Mutations in a nanobody directed at a plasmid maintenance system killer protein

The starting design is a 122-residue nanobody (VHH) modelled against a bacterial plasmid maintenance system killer protein, with all three CDRs resting on a patch of helices and a connecting loop. The structures and the effects on binding described here are inferred by computation, not observed in experiments.

Target sequence: MATESDEASPQGPDQERAPPLYRDKRTARFANGERVREFQAFEEQAKKRLLILSAAVSRQGLMLLPSNRFEALGGDRKGQFSIRINQQWRICFEWPERSPRPFNIEIVDYH

Starting binder sequence: QVQLVETGGGLVQAGGSLRLSCAASGNISNILRMGWYRQAPGKQRELVAAIDILGGIKYADSVQGRFTISRDNAKNAVYLQMNSLTPEDTAVYFCNARALVSLFTLEKADYWGQGTQVTVSS

The predicted pose of the binder on its target:
């Protein structure tokens, strides 16, 4: 059930809280094994792509798989990256160089 | 169940090299990443290097350029080539594997080797 068990980690003075692993509740519920109605049509592809993201140790690794179609995003999503589930849906996330893992992960209808 | 066996630790002079090996056995088809962590006395265990199933690699800043992680998929093994060693690299080095608990879930488990001592003398 718990994938990242750092919720109870003590916070030092002046440190900002760690950003959430998932940006929204429906992505979090889906990643936790729940069915999400909006994702039903591509459920298996979404699970496989989330698995790939969760296994990655670096952004460079995501670029090694062409089907990810890894992109750095612009506009309203500047600072985010994406990998594709299919031609319409993507997984968007933040992953600055200093972060040991991606965060604010979101399954997004990108068209 | 994943079992991990480390080899290759020992005593070496500063500036020297060591190569650590870690072989995985058991239910290895679900392994998503393998890597090396280290723990010096009085310090927390820290990531040294990791390699994922796509071949993506991450190094700790303190070892970048000196250490090289590699994987032999046929042998289900990972290696850590450690060059230009300094006394600050002295620690117990642990092999780690992160694997899926079940199909179609993102639940994962970590498996650890027993650790191998690396001691770098000045």
């Amino acid at each position: 059930m718990a994938t990242e068990s750092d919720e109870a980690s003590p916070q030092g003075p002046d440190q900002e809280r760690a950003p959430p692993l998932y940006r929204d509740k429906r992505t979090a519920r889906f990643a936790n094994g729940e069915r999400v109605r909006e994702f039903q049509a591509f459920e298996e592809q979404a699970k496989k792509r989330l698995l790939i993201l969760s296994a990655a140790v670096s952004r460079q690794g995501l670029m090694l798989l062409p089907s990810n179609r890894f992109e750095a995003l612009g506009g309203d999503r500047k600072g985010q990256f994406s990998i594709r589930i299919n031609q319409q849906w993507r997984i968007c996330f933040e992953w600055p160089e200093r972060s040991p893992r991606p965060f604010n992960i979101e399954i997004v209808d990108y068209h | 169940q994943v079992q991990l066996v480390e080899t290759g630790g020992g005593l070496v002079q500063a500036g020297g090299s060591l190569r650590l090996s870690c072989a995985a056995s058991g239910n290895i088809s679900n392994i998503l990443r393998m890597g090396w962590y280290r723990q010096a006395p009085g310090k927390q265990r820290e990531l040294v290097a990791a390699i994922d199933i796509l071949g993506g690699i991450k190094y700790a800043d303190s070892v970048q350029g000196r250490f090289t992680i590699s994987r032999d998929n046929a042998k289900n093994a990972v290696y850590l080539q450690m060059n230009s060693l300094t006394p600050e690299d002295t620690a117990v080095y642990f092999c780690n594997a992160r694997a899926l608990v079940s199909l179609f879930t993102l639940e994962k488990a970590d498996y650890w080797g027993q650790g191998t001592q690396v001691t770098v003398s000045s």

Numbering runs sequentially along each chain, without an antibody scheme. In CDR1, Leu32 lies against target Leu51 and Ala55, and Arg33 against target Val57. In CDR2, Ala50, Asp52 and Lys58 gather around that same loop valine, Leu54 meets target Leu65, and the Ile57 backbone hydrogen-bonds to target Ser58. In CDR3, Leu100 and Leu106 reach the helical surface around target Leu51.

In round 1, Arg33Leu in CDR1 is predicted to be very damaging. The arginine rests against target Val57, whereas the leucine variant cannot be placed reliably on the target. Leucine might seem a natural partner for valine, but its branched end may fit poorly where a flexible arginine can bend away. The starting design remains the parent, the best design so far and the basis for the next mutation.

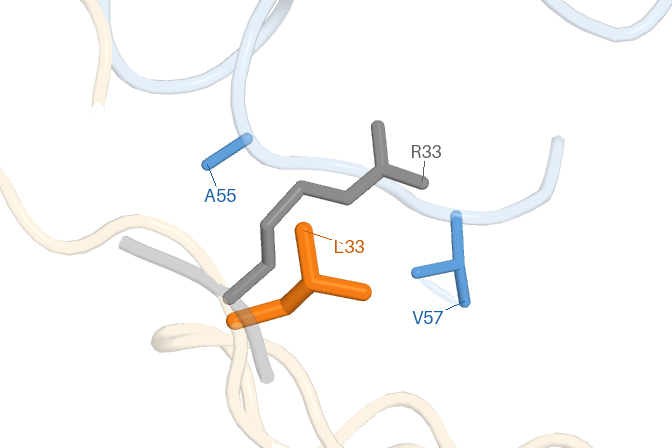
Arg33Leu is shown beside target Ala55 and Val57, with the old side chain gray, the new one orange and target residues blue. Here and below, any dashes link polar atoms that lie close in one sampled model; the description keeps to bonds found in a majority of the models.

Round 2 tests Asp52Arg in CDR2, and the predicted effect is negative. The aspartate contacts target Ala56 and Val57 and hydrogen-bonds to the Val57 backbone. Arginine makes no stable contact, and the binder docks differently, perhaps because a long, positive side chain cannot replace a short hydrogen-bond acceptor.

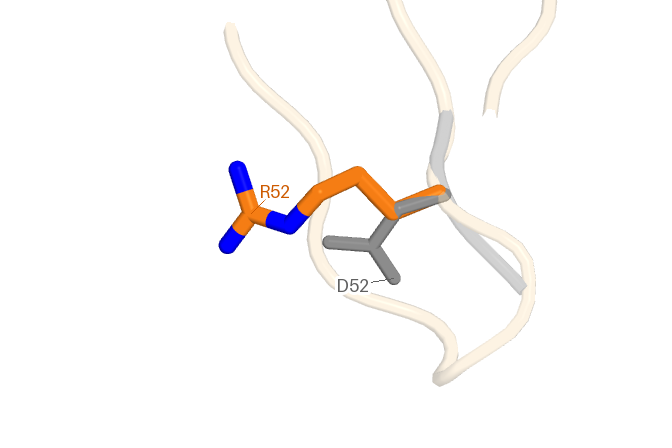
Asp52Arg is shown with the old binder laid onto the new pose.

Leu54Phe in CDR2, the mutation of round 3, is expected to hurt considerably. Leucine meets target Leu65 in the parent, but with phenylalanine no convincing binding mode emerges. Both are hydrophobic, so the size or flat shape of the ring is the likelier problem.

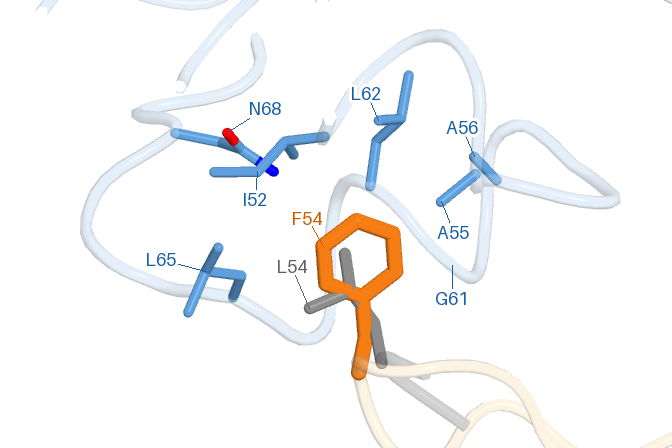
Leu54Phe is shown among target residues including Ile52, Leu62 and Leu65.

In round 4, Leu106Val in CDR3 is predicted to weaken binding greatly. The leucine spans target Ala31, Leu50 and Leu51, a nonpolar patch formed by two helices. The valine variant has no dependable placement, possibly because the shorter side chain cannot bridge that patch.

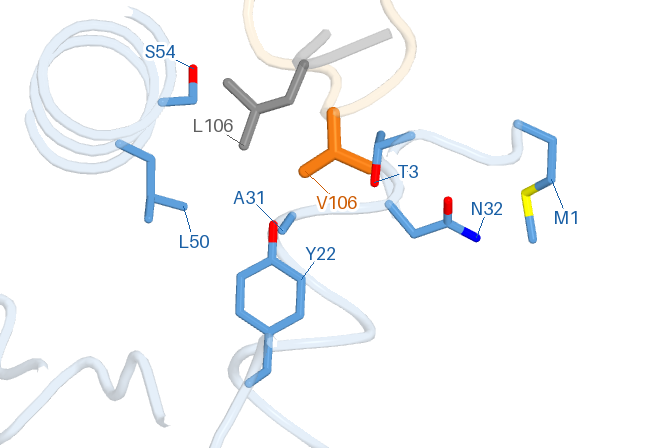
Leu106Val is laid onto the earlier design's pose, near target Ala31, Leu50 and Ser54.

Round 5 introduces Leu106Lys, and the variant is expected to be a much weaker binder. The leucine's nonpolar contacts give way to a poorly defined complex. Lysine has ample reach, but burying its charge against target leucines would probably be costly.

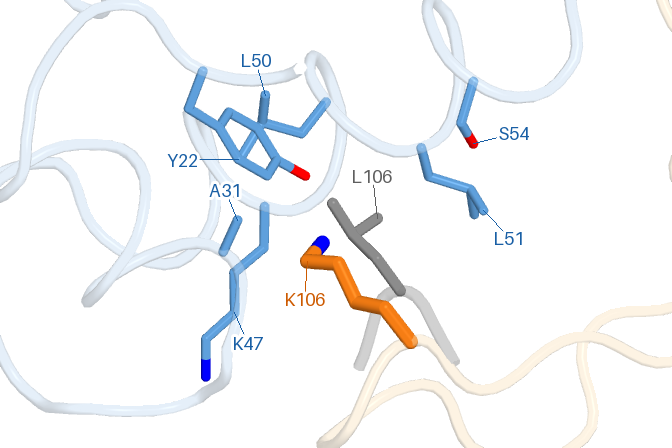
Leu106Lys is shown with target residues including Ala31, Lys47, Leu50 and Leu51.

For Leu106Ile, in round 6, the predicted effect is negative, though less so than for valine or lysine. Isoleucine keeps the contacts with target Ala31 and Leu50 but loses Leu51. Since it differs from leucine only in where it branches, the site appears to select for shape as well as hydrophobicity.

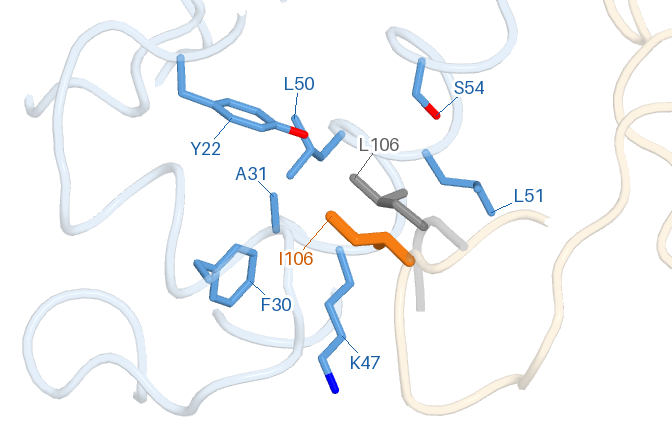
Leu106Ile is shown with target residues including Phe30, Ala31, Leu50 and Leu51.

In round 7, Asp52Tyr is predicted to be severely damaging. Aspartate holds the target loop at Ala56 and Val57, while the tyrosine variant finds no reliable position. A bulky ring probably cannot reproduce the close approach of a carboxylate to the target backbone.

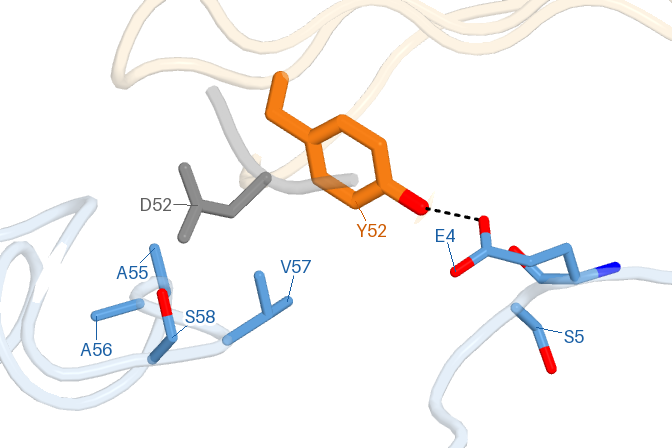
Asp52Tyr is shown near target Ala55, Ala56, Val57 and Ser58.

Round 8 tests Phe104Leu in CDR3, which is predicted to strengthen binding. Phenylalanine has no consistent contact with the target, whereas leucine lies against target Gly33 and forms a backbone-to-backbone hydrogen bond with it. The smaller side chain may let CDR3 come close enough for its main chain to take part. This variant becomes the parent.

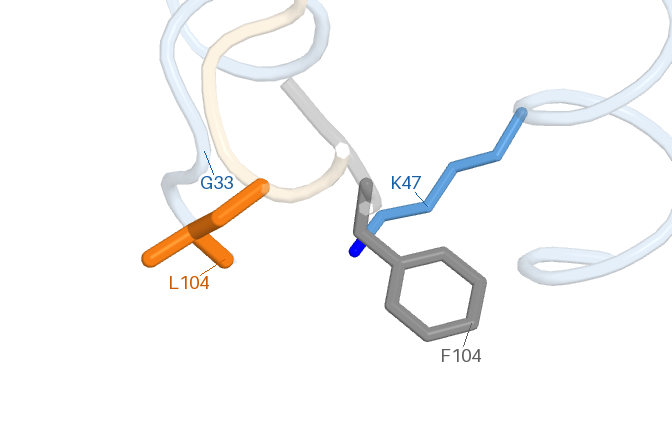
Phe104Leu is shown near target Gly33 and Lys47, with the old binder laid onto the new pose.

Ile53Glu in CDR2, tested in round 9, is expected to hurt badly. The isoleucine makes no lasting target contact, yet the glutamate variant cannot be docked with confidence. The contacts do not explain this, although a second negative charge beside binder Asp52 might disturb the loop.

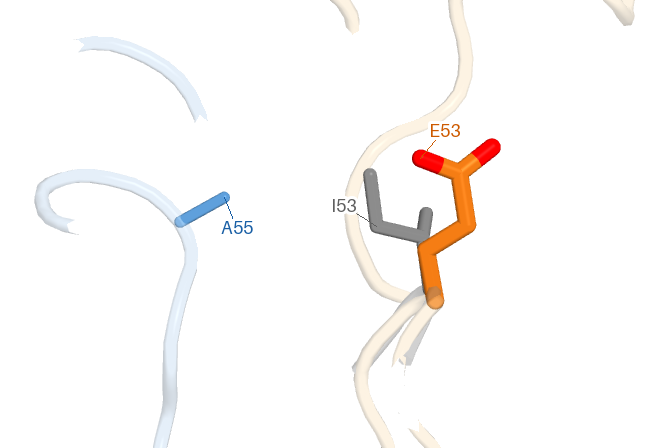
Ile53Glu is shown beside target Ala55.

In round 10, Gly56Phe in CDR2 has a strongly negative predicted effect. Glycine only grazes target Val57, Ser58, Gly61 and Leu64. Phenylalanine makes a firmer contact with Leu64, but in a different binding arrangement, which suggests that the original one has no room for a ring.

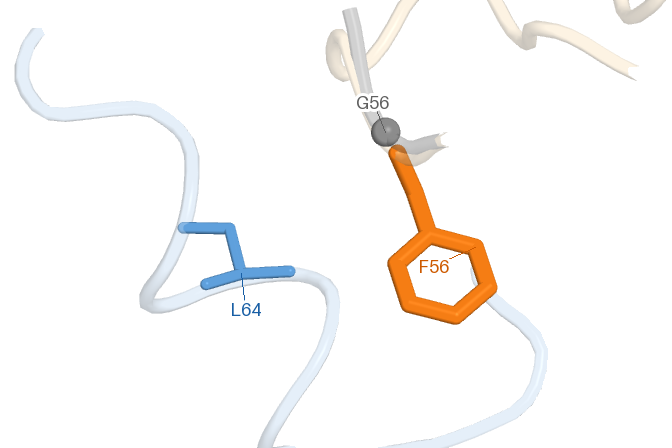
Gly56Phe is shown beside target Leu64, with the old binder laid onto the new pose.

Round 11 introduces Asp52Leu, which is predicted to weaken binding sharply. The aspartate's hold on target Ala56 and Val57 is replaced by no credible docking at all. Leucine is similar in shape but its side chain cannot accept a hydrogen bond, pointing to the bond with the Val57 backbone as the important feature.

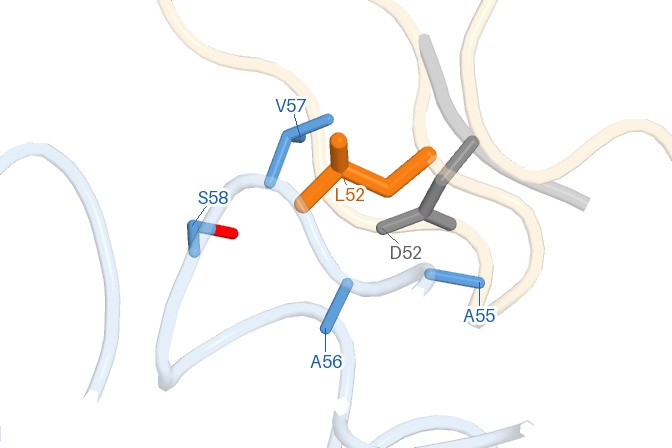
Asp52Leu is laid onto the earlier design's pose, beside target Ala55 through Ser58.

In round 12, Arg33Ala is predicted to be advantageous. Arginine leans on target Val57, while alanine only brushes Ala55 and Val57, so added contact does not account for the gain. Removing a large, charged side chain from beside a nonpolar surface may let the surrounding residues settle more easily. The new parent carries both Arg33Ala and Phe104Leu.

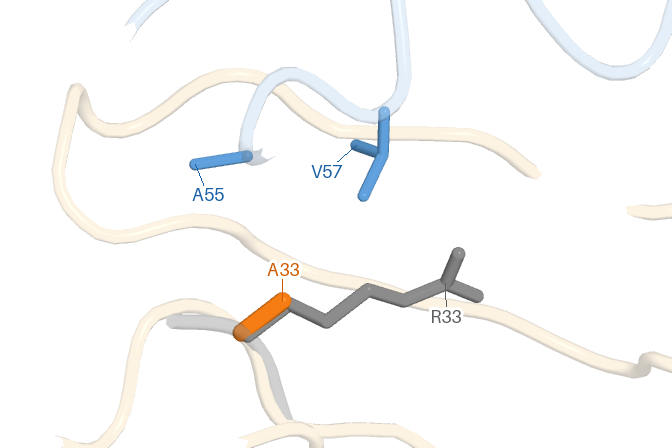
Arg33Ala is shown beside target Ala55 and Val57.

Round 13 applies Asp52Tyr to this parent, and the variant is expected to be a far weaker binder. As before, trading away the aspartate that bonds to target Val57 leaves the complex without a trustworthy geometry. The two retained mutations do not appear to relax the requirement at this position.

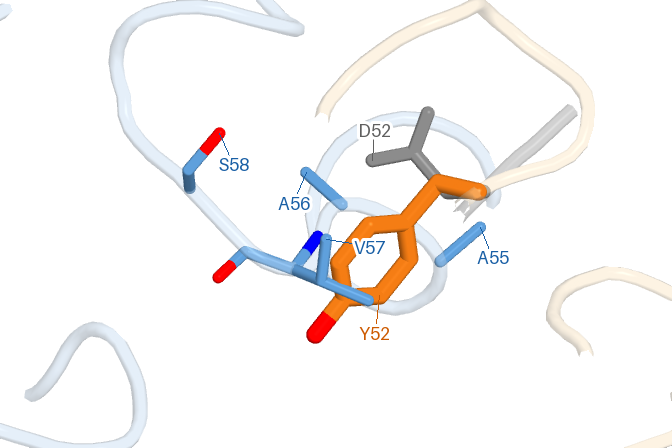
Asp52Tyr is laid onto the earlier design's pose, near target Ala55, Ala56, Val57 and Ser58.

Ala33Leu, in round 14, is predicted to be highly damaging. Alanine's light contact with target Ala55 and Val57 disappears, leucine finds no stable partner, and the binder shifts. Binder Ile53 gains target Leu51 and Ile52, and binder Leu54 gains target Ala56. However, binder Ala50 loses target Val57, and binder Asp52 loses both its Ala56 contact and its hydrogen bond. Together with round 1, this suggests that leucine at position 33 is incompatible with the way CDR2 sits on the target loop.

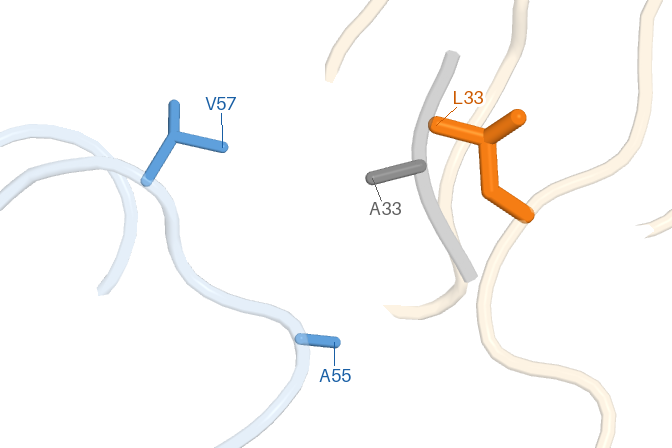
Ala33Leu is shown beside target Ala55 and Val57.

In round 15, Gly56Ser is expected to hurt. Of the target residues that glycine skims, serine stays near only Leu64. The binder shifts, with the same gains and losses in CDR2 as in round 14, including loss of the hydrogen bond from binder Asp52. Even a small side chain may crowd this spot, or the loop may need a backbone conformation that favors glycine.

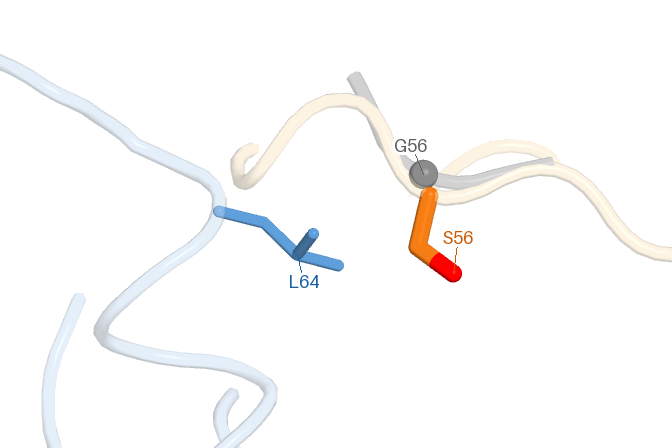
Gly56Ser is shown beside target Leu64, with the old binder laid onto the new pose.

Round 16 tests Asp52Glu, and the predicted effect is strongly negative. Glutamate keeps none of the aspartate's contacts with target Ala56 and Val57, and the binder sits differently. The charge is unchanged and the side chain is only one methylene longer, so the exact placement of the carboxylate seems to matter.

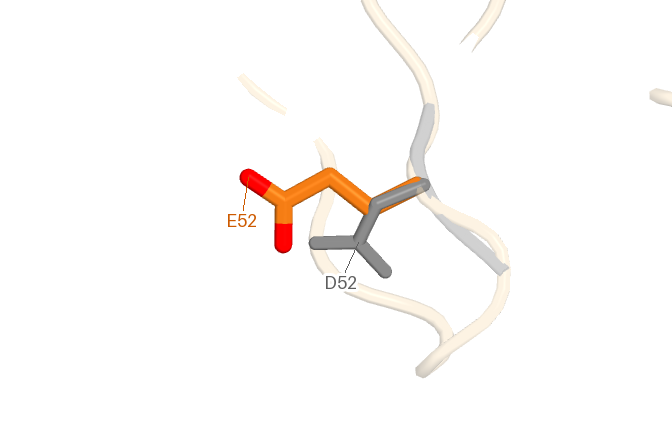
Asp52Glu is shown with the old binder laid onto the new pose.

In round 17, Leu54Gly is predicted to weaken binding substantially. In the parent, the leucine nestles against target Leu62 and Leu65, while glycine makes only glancing contact with Gly61 and Leu64. The losses spread to all three CDRs: binder Leu32 leaves target Leu51, binder Ile57 loses its hydrogen bond to target Ser58, and binder Leu106 leaves target Leu50. Leu54 may therefore steady the whole interface, with glycine too small for the role and phenylalanine too bulky.

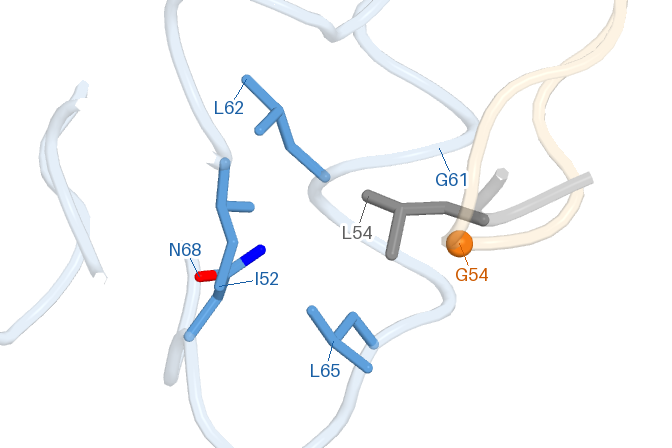
Leu54Gly is shown among target Ile52, Gly61, Leu62, Leu65 and Asn68.

The best design overall carries Arg33Ala and Phe104Leu. It is expected to be a much stronger binder than the starting design, although confidence in its modelled interface is moderate. In this model, the backbone of binder Leu104 hydrogen-bonds to target Lys47 instead of Gly33, so its exact partner is uncertain.

Final binder sequence: QVQLVETGGGLVQAGGSLRLSCAASGNISNILAMGWYRQAPGKQRELVAAIDILGGIKYADSVQGRFTISRDNAKNAVYLQMNSLTPEDTAVYFCNARALVSLLTLEKADYWGQGTQVTVSS

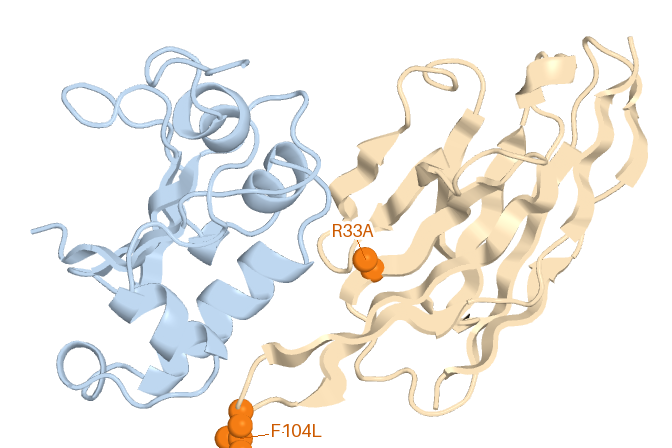
The final complex is shown with the target pale blue, the binder pale orange and the side chains that differ from the start as orange spheres.

Against this target, the predictions favor a binder that fits closely around the Ala56 to Ser58 loop and covers the neighboring helices with leucines. At the loop, they favor a short hydrogen-bond acceptor, Asp52, supported by binder Ala50, Lys58 and the Ile57 backbone. On the helices, binder Leu54 covers target Leu62 and Leu65, and binder Leu106 covers target Leu50 and Leu51. Binder Leu32 and Leu100 also meet Leu51, though neither is varied here. Among the residues tried, the predictions prefer alanine at binder position 33, glycine at 56 and leucine at 104. They disfavor leucine at 33, glutamate at 53, an added side chain at 56, and every tested replacement of Asp52, Leu54 or Leu106, even those as conservative as Asp52Glu and Leu106Ile.